Engineer: A methionine on one helix of the target, a LemA family protein from Veillonella, is surrounded by phenylalanines from our nanobody.

Target: MIDWILNTLWNIKWILLLLFIFNEFSRVLITYNKIQTFTQKIEEARSNISIVLNQKLEIINQFSTVVSQYDEHEKGIQLKISNDYTKTTKDAANALSYIYGVAMAYPELRSDSNYNIFLENISNNERSLTERREMYNKFVKDYNTYITQIPTCILAKLFGYNRENYFNIN

Starting nanobody: QVQLQESGGGLVEAGGSLRLSCLGSGLTSSLLATGWFRQAPGKEREFVASIARATPVTNYADSVKGRFTISRDNAKNTVYLQMSSLKPEDTAVYYCAGFDKLGDFVWGQGTQVTVSS

The two are predicted to dock like this:
């Protein structure tokens, strides 16, 4: 009688241990899947930035043929997107700076109907790019917050998940 | 609102040098470029030089290339025009101008530069 009761209490202890282990295993699976979701959102947001940035380069490239009619010293501007978005952004800024300098110097360029269209297209693109960069940084914030919280930070460290860098404005 | 104030004009002998300053105030971040125009008596206002805001890309009129240098100091919100090897034909009122995103100009009050022969 007493031995059966003690053995039953021993088995109940093991059952409770197994339930605890199963619960912790479920937590690991949920954490892994959520991290994968964040990773895919960040990749999508990065791709959306690339699309808008490439559109900016196309706007500049198309208008550069108009600009070359007024400044004989300039060869045609031909910008291509690169994996280094900082370099691409700098190259676009240099080309825009040049175009605005020519527009400042040449009244006929300022009165060209294509110039007003160019200004509107660049303005719309820069607003869209700001929105895409803000969305990327929001997803990076959510990811970094999640992987630094307790208990997620322990699993993130064990599996080698690291903080993602925010998108640099410059 | 952007406001521009020129300084540094005056009388100088031919071959001399002079530096003009353009102090910007207000919402100067709305400008795409800042530059200098000049207007001699009886003539149209003509472009002299410009410097872009986002990057320090400069443009010069052909008549001043090699003699004038435009620069800026972002800490002071000031754009400089260093004029060297001045000629009597450089005599004019020099205006600082800001070029905004709408394609419109913001003008300063002007400063007289007189080059004596």
């Amino acid at each position: 009688m007493i031995d059966w009761i003690l053995n039953t209490l021993w088995n109940i202890k093991w059952i409770l241990l197994l339930l605890f282990i199963f619960n912790e295993f479920s937590r690991v699976l949920i954490t892994y899947n959520k991290i994968q979701t964040f990773t895919q959102k960040i990749e999508e947001a990065r791709s959306n930035i690339s699309i808008v940035l490439n559109q900016k380069l196309e706007i500049i490239n198309q208008f550069s043929t108009v600009v070359s009619q007024y400044d004989e010293h300039e060869k045609g501007i031909q910008l291509k997107i690169s994996n280094d978005y900082t370099k691409t952004t700098k190259d676009a800024a240099n080309a825009l700076s040049y175009i605005y300098g020519v527009a400042m110097a040449y009244p006929e360029l300022r009165s060209d109907s294509n110039y007003n269209i160019f200004l509107e297209n660049i303005s719309n693109n820069e607003r869209s790019l700001t929105e895409r960069r803000e969305m990327y940084n929001k997803f990076v914030k959510d990811y970094n917050t999640y992987i630094t919280q307790i208990p997620t930070c322990i699993l993130a460290k064990l599996f080698g998940y690291n903080r993602e860098n925010y998108f640099n404005i410059n | 609102q952007v406001q521009l104030q020129e300084s540094g004009g005056g009388l100088v002998e031919a071959g001399g040098s002079l530096r003009l300053s353009c102090l910007g105030s207000g919402l100067t971040s709305s400008l795409l470029a800042t530059g200098w125009f000049r207007q001699a008596p009886g003539k149209e206002r003509e472009f002299v030089a410009s410097i872009a805001r986002a990057t320090p890309v400069t443009n010069y009129a052909d008549s001043v290339k090699g003699r004038f240098t435009i620069s800026r100091d972002n800490a002071k919100n000031t754009v400089y025009l260093q004029m060297s090897s001045l000629k009597p034909e450089d005599t004019a009122v020099y205006y600082c101008a800001g070029f905004d995103k709408l394609g419109d100009f913001v003008w300063g009050q002007g400063t007289q530069v007189t080059v004596s022969s």

Analyst: That is target Met104, numbering sequentially along each chain. Binder Phe37, Phe47, Phe99 and Phe105 gather around it, while CDR2 lies along the helix from target Ala93 to Gly101. Every structure and binding effect here is a computed prediction and may be mistaken.

Engineer: The first candidate is Thr55→Asn/Phe99→Leu. In CDR2, Thr55 touches target Ala93 and hydrogen-bonds to Asn94 and Ser97. In CDR3, Phe99 meets target Ala103, Met104, Arg110 and Tyr115. Is binding better?

Analyst: No, it's predicted to be worse. No reliable pose emerges, so contacts can't explain why.

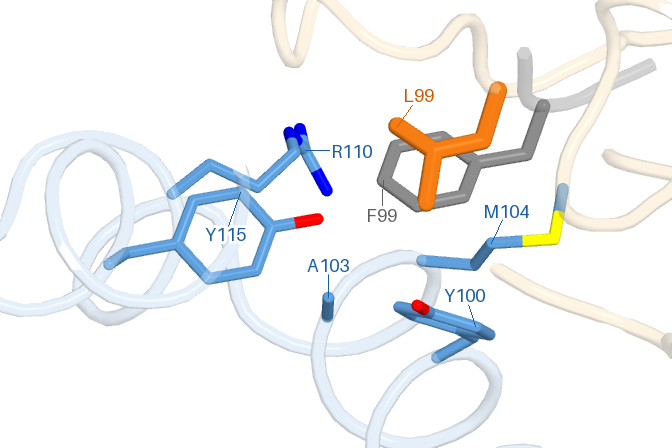
Phe99→Leu near target Met104, Arg110 and Tyr115, with the old side chain gray, the new one orange and target residues blue. Dashes in these pictures mark polar contacts in a single prediction; a bond that most other predictions lack is treated as absent in the text.

Engineer: Take Leu102→Ile/Phe105→Leu in CDR3. Leu102 grazes target Leu119, and Phe105 rests on target Met104 and Arg110. Does this favour binding or disfavour it?

Analyst: Disfavours it, as modelled. The pose moves, Ile102 reaches target Ser123 and Glu126, and Leu105 has no lasting contact. Losing the ring beside the methionine may matter, though neither edit is isolated.

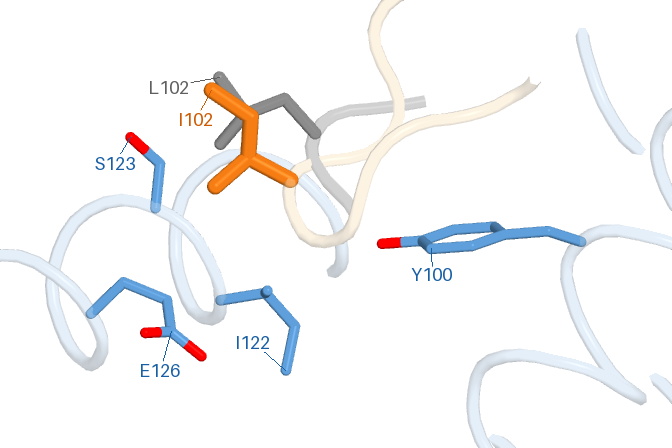
Leu102→Ile near target Ser123 and Glu126, with the old binder overlaid on the new pose.

Engineer: In CDR2, Asn59 touches target Gly101. Is binding lost with Asn59→Phe?

Analyst: No, a gain is predicted, making this the current lead. Phe59 spreads across target Tyr98, Gly101, Val102, Ala105 and Tyr106. Glycine has no side chain, which probably leaves room for a ring to lie against the helix and bury nonpolar surface.

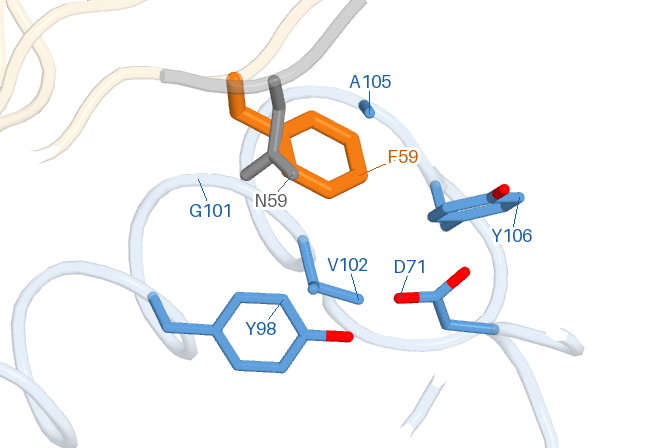
Asn59→Phe beside target Tyr98, Gly101, Val102 and Tyr106.

Engineer: Phe59→Ser/Phe99→Tyr changes that ring and the one by target Met104 and Tyr115. Is binding better?

Analyst: It's computed to be far worse. Tyr99 hydrogen-bonds to target Tyr115, but Ser59 only skims Gly101 and Val102. Uncovering that patch is the likelier cost.

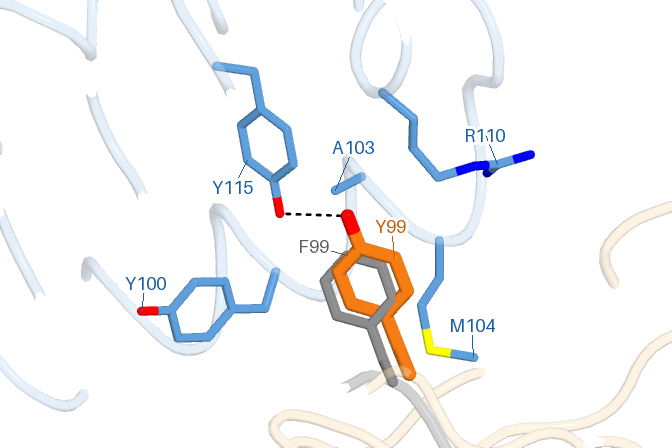
Phe99→Tyr beside target Met104, Arg110 and Tyr115.

Engineer: What about Ala33→Tyr/Phe59→Trp? Ala33, in CDR1, just reaches target Met104, and Phe59 covers the Gly101 patch. Favourable or unfavourable?

Analyst: Strongly unfavourable in the prediction, with no trustworthy pose. Both side chains grow, so crowding is possible, but there are no contacts to judge by.

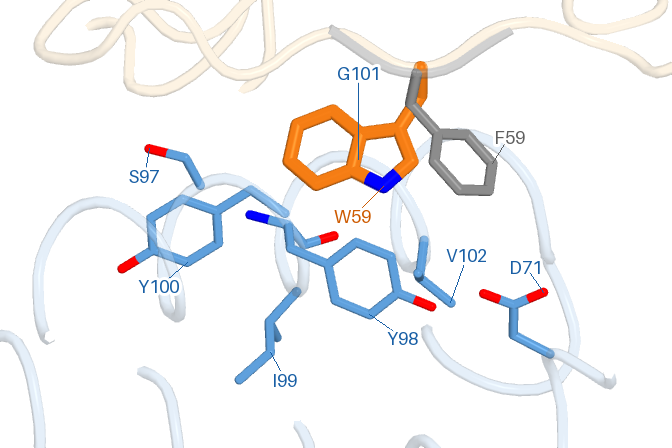
Phe59→Trp near target Tyr98, Gly101 and Val102, with the variant overlaid on the earlier pose.

Engineer: Phe59→Tyr/Phe99→Tyr adds a hydroxyl to the rings at target Gly101 and Met104. Is binding lost?

Analyst: No, it's predicted to improve, and both edits enter the current lead. Tyr59 keeps its packing and hydrogen-bonds to target Asp71, in a loop. Tyr99 again bonds to target Tyr115. Each hydroxyl finds a partner, plausibly offsetting the cost of leaving water, though I can't divide the credit.

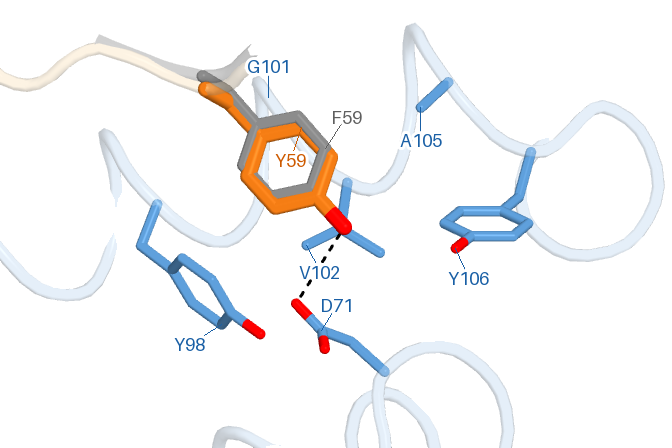
Phe59→Tyr beside target Asp71, Tyr98 and Tyr106.

Engineer: Consider Leu32→Asn/Tyr59→Trp. Leu32, in CDR1, leans on target Tyr100, and Tyr59 spans target Asp71 to Tyr106. Is binding better?

Analyst: No, it's expected to be worse. Trp59 still bonds to target Asp71 but misses Tyr106. Asn32 stays on target Tyr100 and bonds to Ser97 through its backbone, while binder Thr55 loses Ala93 and Ser97. The larger ring may reseat CDR2, or Asn32 may be responsible.

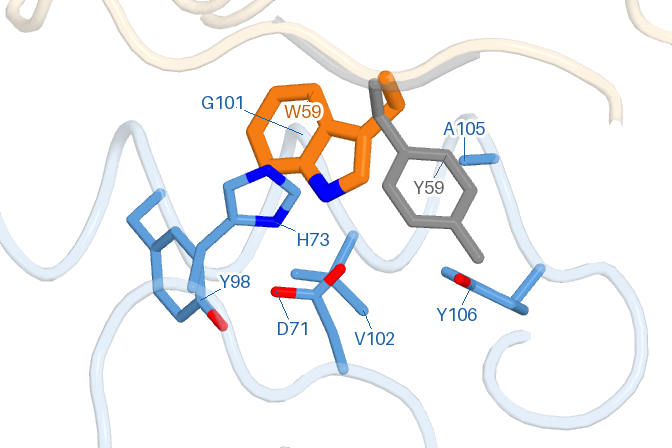
Tyr59→Trp near target Asp71, Tyr98 and Tyr106, with the old binder overlaid on the new pose.

Engineer: In Leu32→Tyr/Lys101→Asn, Leu32 starts against target Tyr100, and CDR3's Lys101 brushes target Leu119. Does the pair favour binding?

Analyst: It heavily disfavours predicted binding. Tyr32 still meets target Tyr100, Asn101 finds no stable partner, and binder Thr55 comes away from Ala93 and Ser97. These modest contact changes don't fully explain the drop.

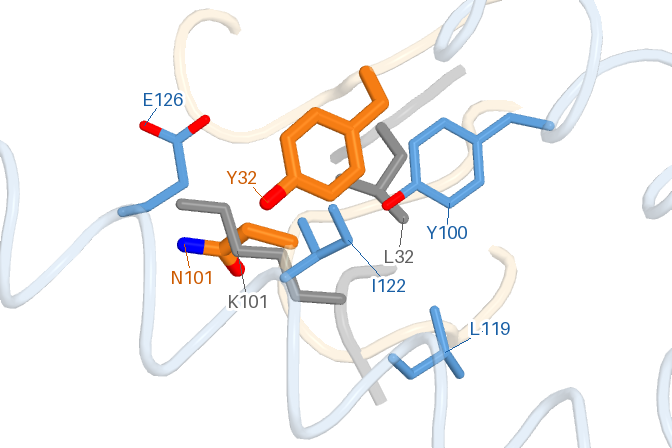
Leu32→Tyr/Lys101→Asn near target Tyr100 and Leu119.

Engineer: Thr55 sits on target Ala93, Asn94 and Ser97, and its CDR2 neighbour Val57 on Asn94, Ser97 and Tyr98. Is binding lost with Thr55→Ser/Val57→Ser?

Analyst: Yes, modelled binding declines sharply. Ser55 hydrogen-bonds to target Asn94 and Ser97, but neither serine packs well. This stretch seems to need the nonpolar bulk of branched side chains as well as hydrogen bonds.

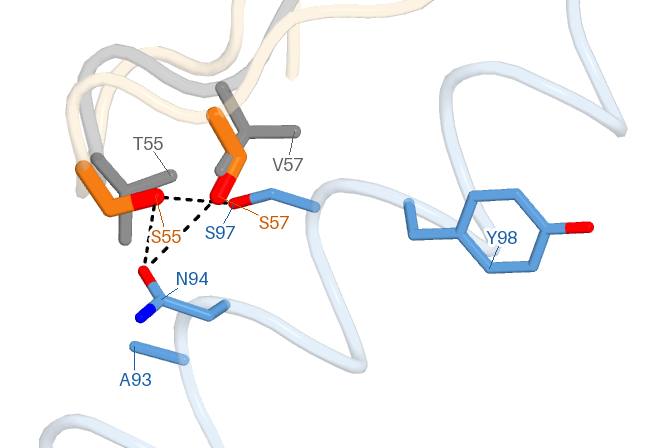
Thr55→Ser/Val57→Ser beside target Ala93, Asn94, Ser97 and Tyr98.

Engineer: Thr55→Asn/Lys101→Val alters that same threonine and the lysine near target Leu119. Is binding better?

Analyst: No, it's predicted to be much worse. Asn55 bonds to target Asn94 and, through its backbone, Ser97, but threonine's packing is gone. Val101 holds no steady contact. Polar bonds may again be a poor substitute, though either edit could contribute.

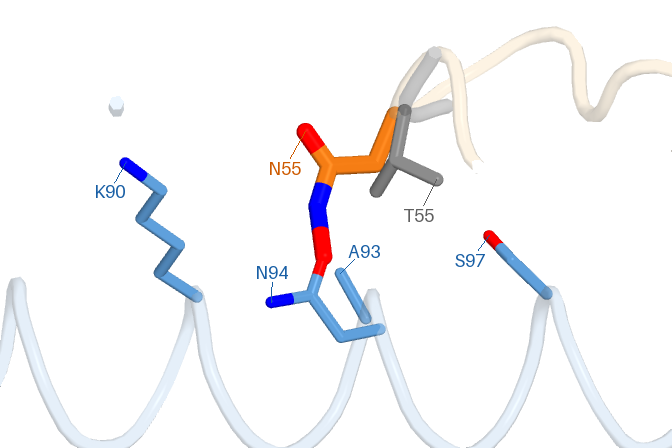
Thr55→Asn beside target Ala93, Asn94 and Ser97.

Engineer: Val57→Ile/Tyr59→Asn changes the two CDR2 residues that share target Tyr98. Does it favour binding or disfavour it?

Analyst: Disfavours it greatly, by prediction. Ile57 retains only target Tyr98, Asn59 only Ala105, and the Asp71 bond disappears. Removing the ring is the likeliest cause, since phenylalanine alone outdid asparagine there.

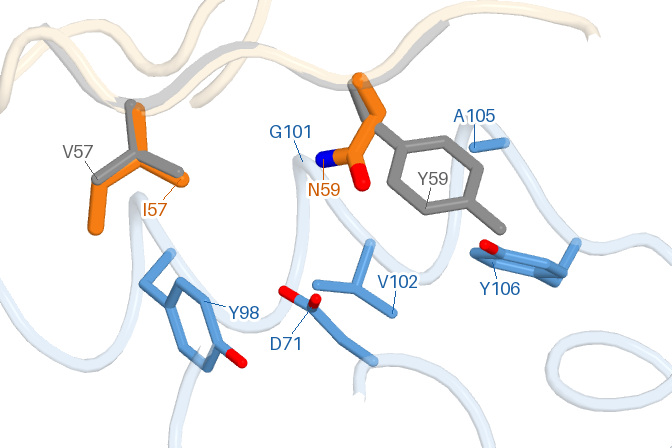
Val57→Ile/Tyr59→Asn near target Tyr98 and Ala105, with the old binder overlaid on the new pose.

Engineer: Tyr99 lies against target Ala103, Met104, Arg110 and Tyr115, bonding to the last. Is binding lost with Tyr99→Val?

Analyst: Yes, computed binding declines. Val99 touches just target Tyr100 and Met104, the pose shifts, and binder Phe37 leaves the methionine. Valine is presumably too short to bridge to target Arg110 and Tyr115.

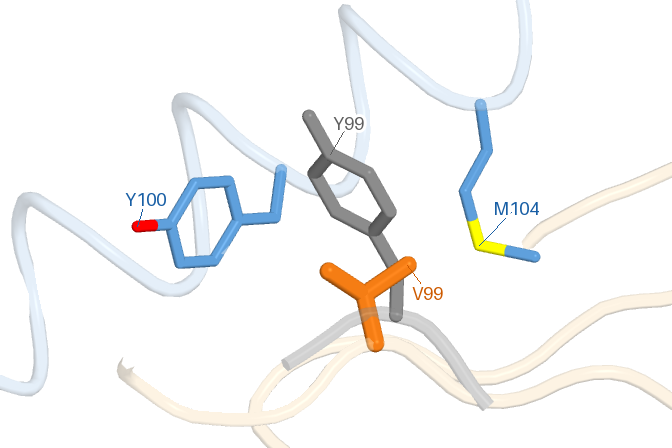
Tyr99→Val near target Tyr100 and Met104, with the old binder overlaid on the new pose.

Engineer: Leu102 makes only glancing contact with target Leu119. Is binding better after Leu102→Asp?

Analyst: Not better; it's predicted to be about the same, so the current lead stays. Asp102 grazes that leucine too. The position probably faces mostly water, where a charge costs little.

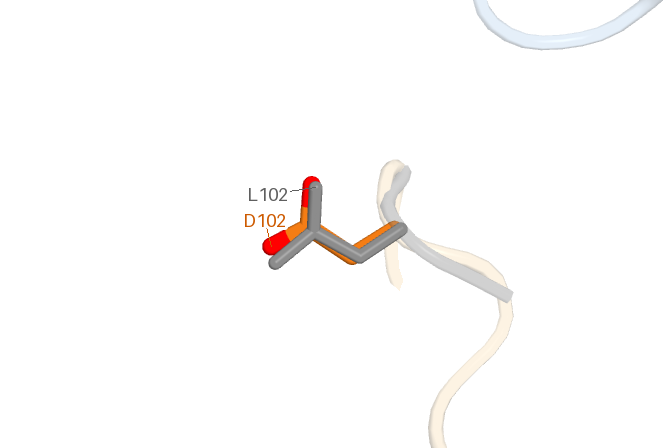
Leu102→Asp, with no target residue close enough to be drawn.

Engineer: Tyr59→Asp replaces the ring that covers target Gly101 and bonds to Asp71. Favourable or unfavourable?

Analyst: Very unfavourable, as modelled. Asp59 scarcely reaches target Ala105 and Tyr106. Like serine and asparagine, it seems too small and polar for the patch, and target Asp71 may also repel it.

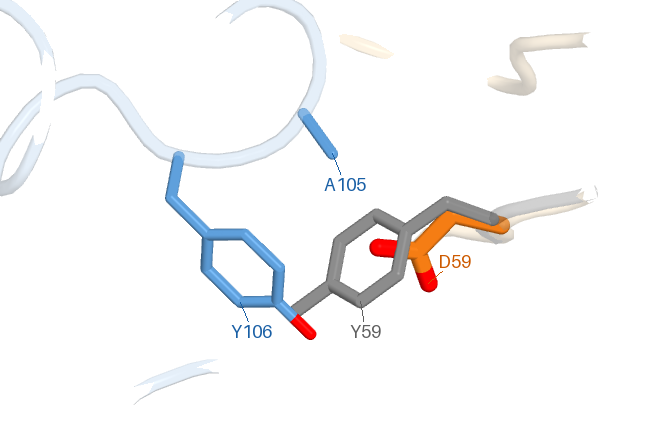
Tyr59→Asp near target Ala105 and Tyr106, with the old binder overlaid on the new pose.

Engineer: Ala33 sits at the edge of target Met104. Is binding lost with Ala33→Tyr alone?

Analyst: Yes, a steep decline is predicted. Tyr33 contacts target Ser97, Tyr100, Gly101 and Met104 and bonds to Ser97's backbone, but binder Ala52 and Thr55 lose contacts with the helix. The ring apparently wedges CDR2 away, so extra contacts at one position can cost more elsewhere.

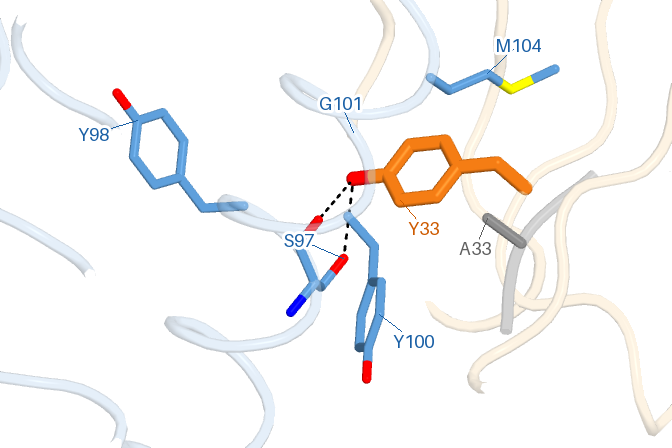
Ala33→Tyr beside target Ser97, Tyr100, Gly101 and Met104.

Engineer: Tyr99→Arg/Phe105→Leu replaces both CDR3 rings on target Met104 and Arg110. Is binding better?

Analyst: No, it's computed to be far worse. In a shifted pose, Arg99 keeps a bond to target Tyr115 but lies against Tyr100 and Leu119, while Leu105 hardly touches Met104. Dismantling the aromatic cluster probably hurts, and target Arg110 may repel the new arginine.

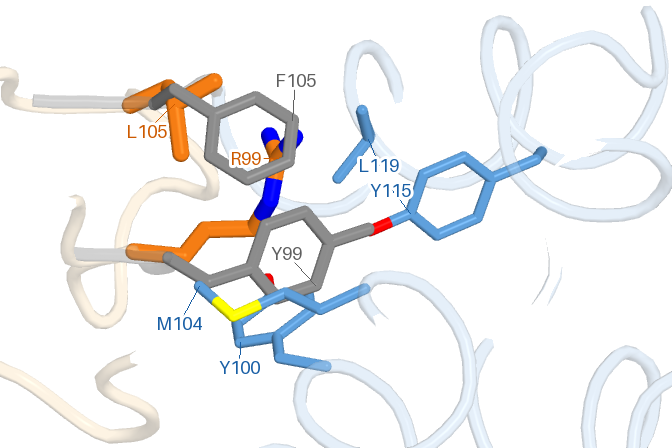
Tyr99→Arg/Phe105→Leu near target Met104 and Tyr115, with the old binder overlaid on the new pose.

Engineer: Which design comes out best overall?

Analyst: The one carrying Asn59→Tyr/Phe99→Tyr. It's predicted to bind far better than the start, with moderate confidence in the interface.

Final nanobody: QVQLQESGGGLVEAGGSLRLSCLGSGLTSSLLATGWFRQAPGKEREFVASIARATPVTYYADSVKGRFTISRDNAKNTVYLQMSSLKPEDTAVYYCAGYDKLGDFVWGQGTQVTVSS

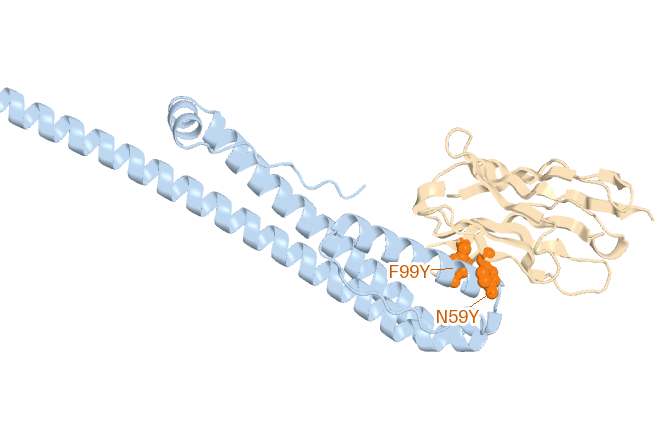
The whole final complex, with the target pale blue, the binder pale orange and the changed side chains as orange spheres.

Engineer: So what does this target want from a binder?

Analyst: The predictions favour aromatic rings on two patches. Binder position 59 needs one over target Gly101, with tyrosine also reaching Asp71. Around target Met104, the best design has binder Phe37, Phe47 and Phe105, plus Tyr99 bonding to target Tyr115. Small branched Thr55 and Val57 suit the target's Asn94 and Ser97 stretch, and binder Leu32 suits target Tyr100, though those preferences come from paired edits. Binder position 102 tolerates a charge. The predictions argue against small polar residues at 59, losing the ring at 99, a bulky ring at 33, and trading close packing for hydrogen bonds alone.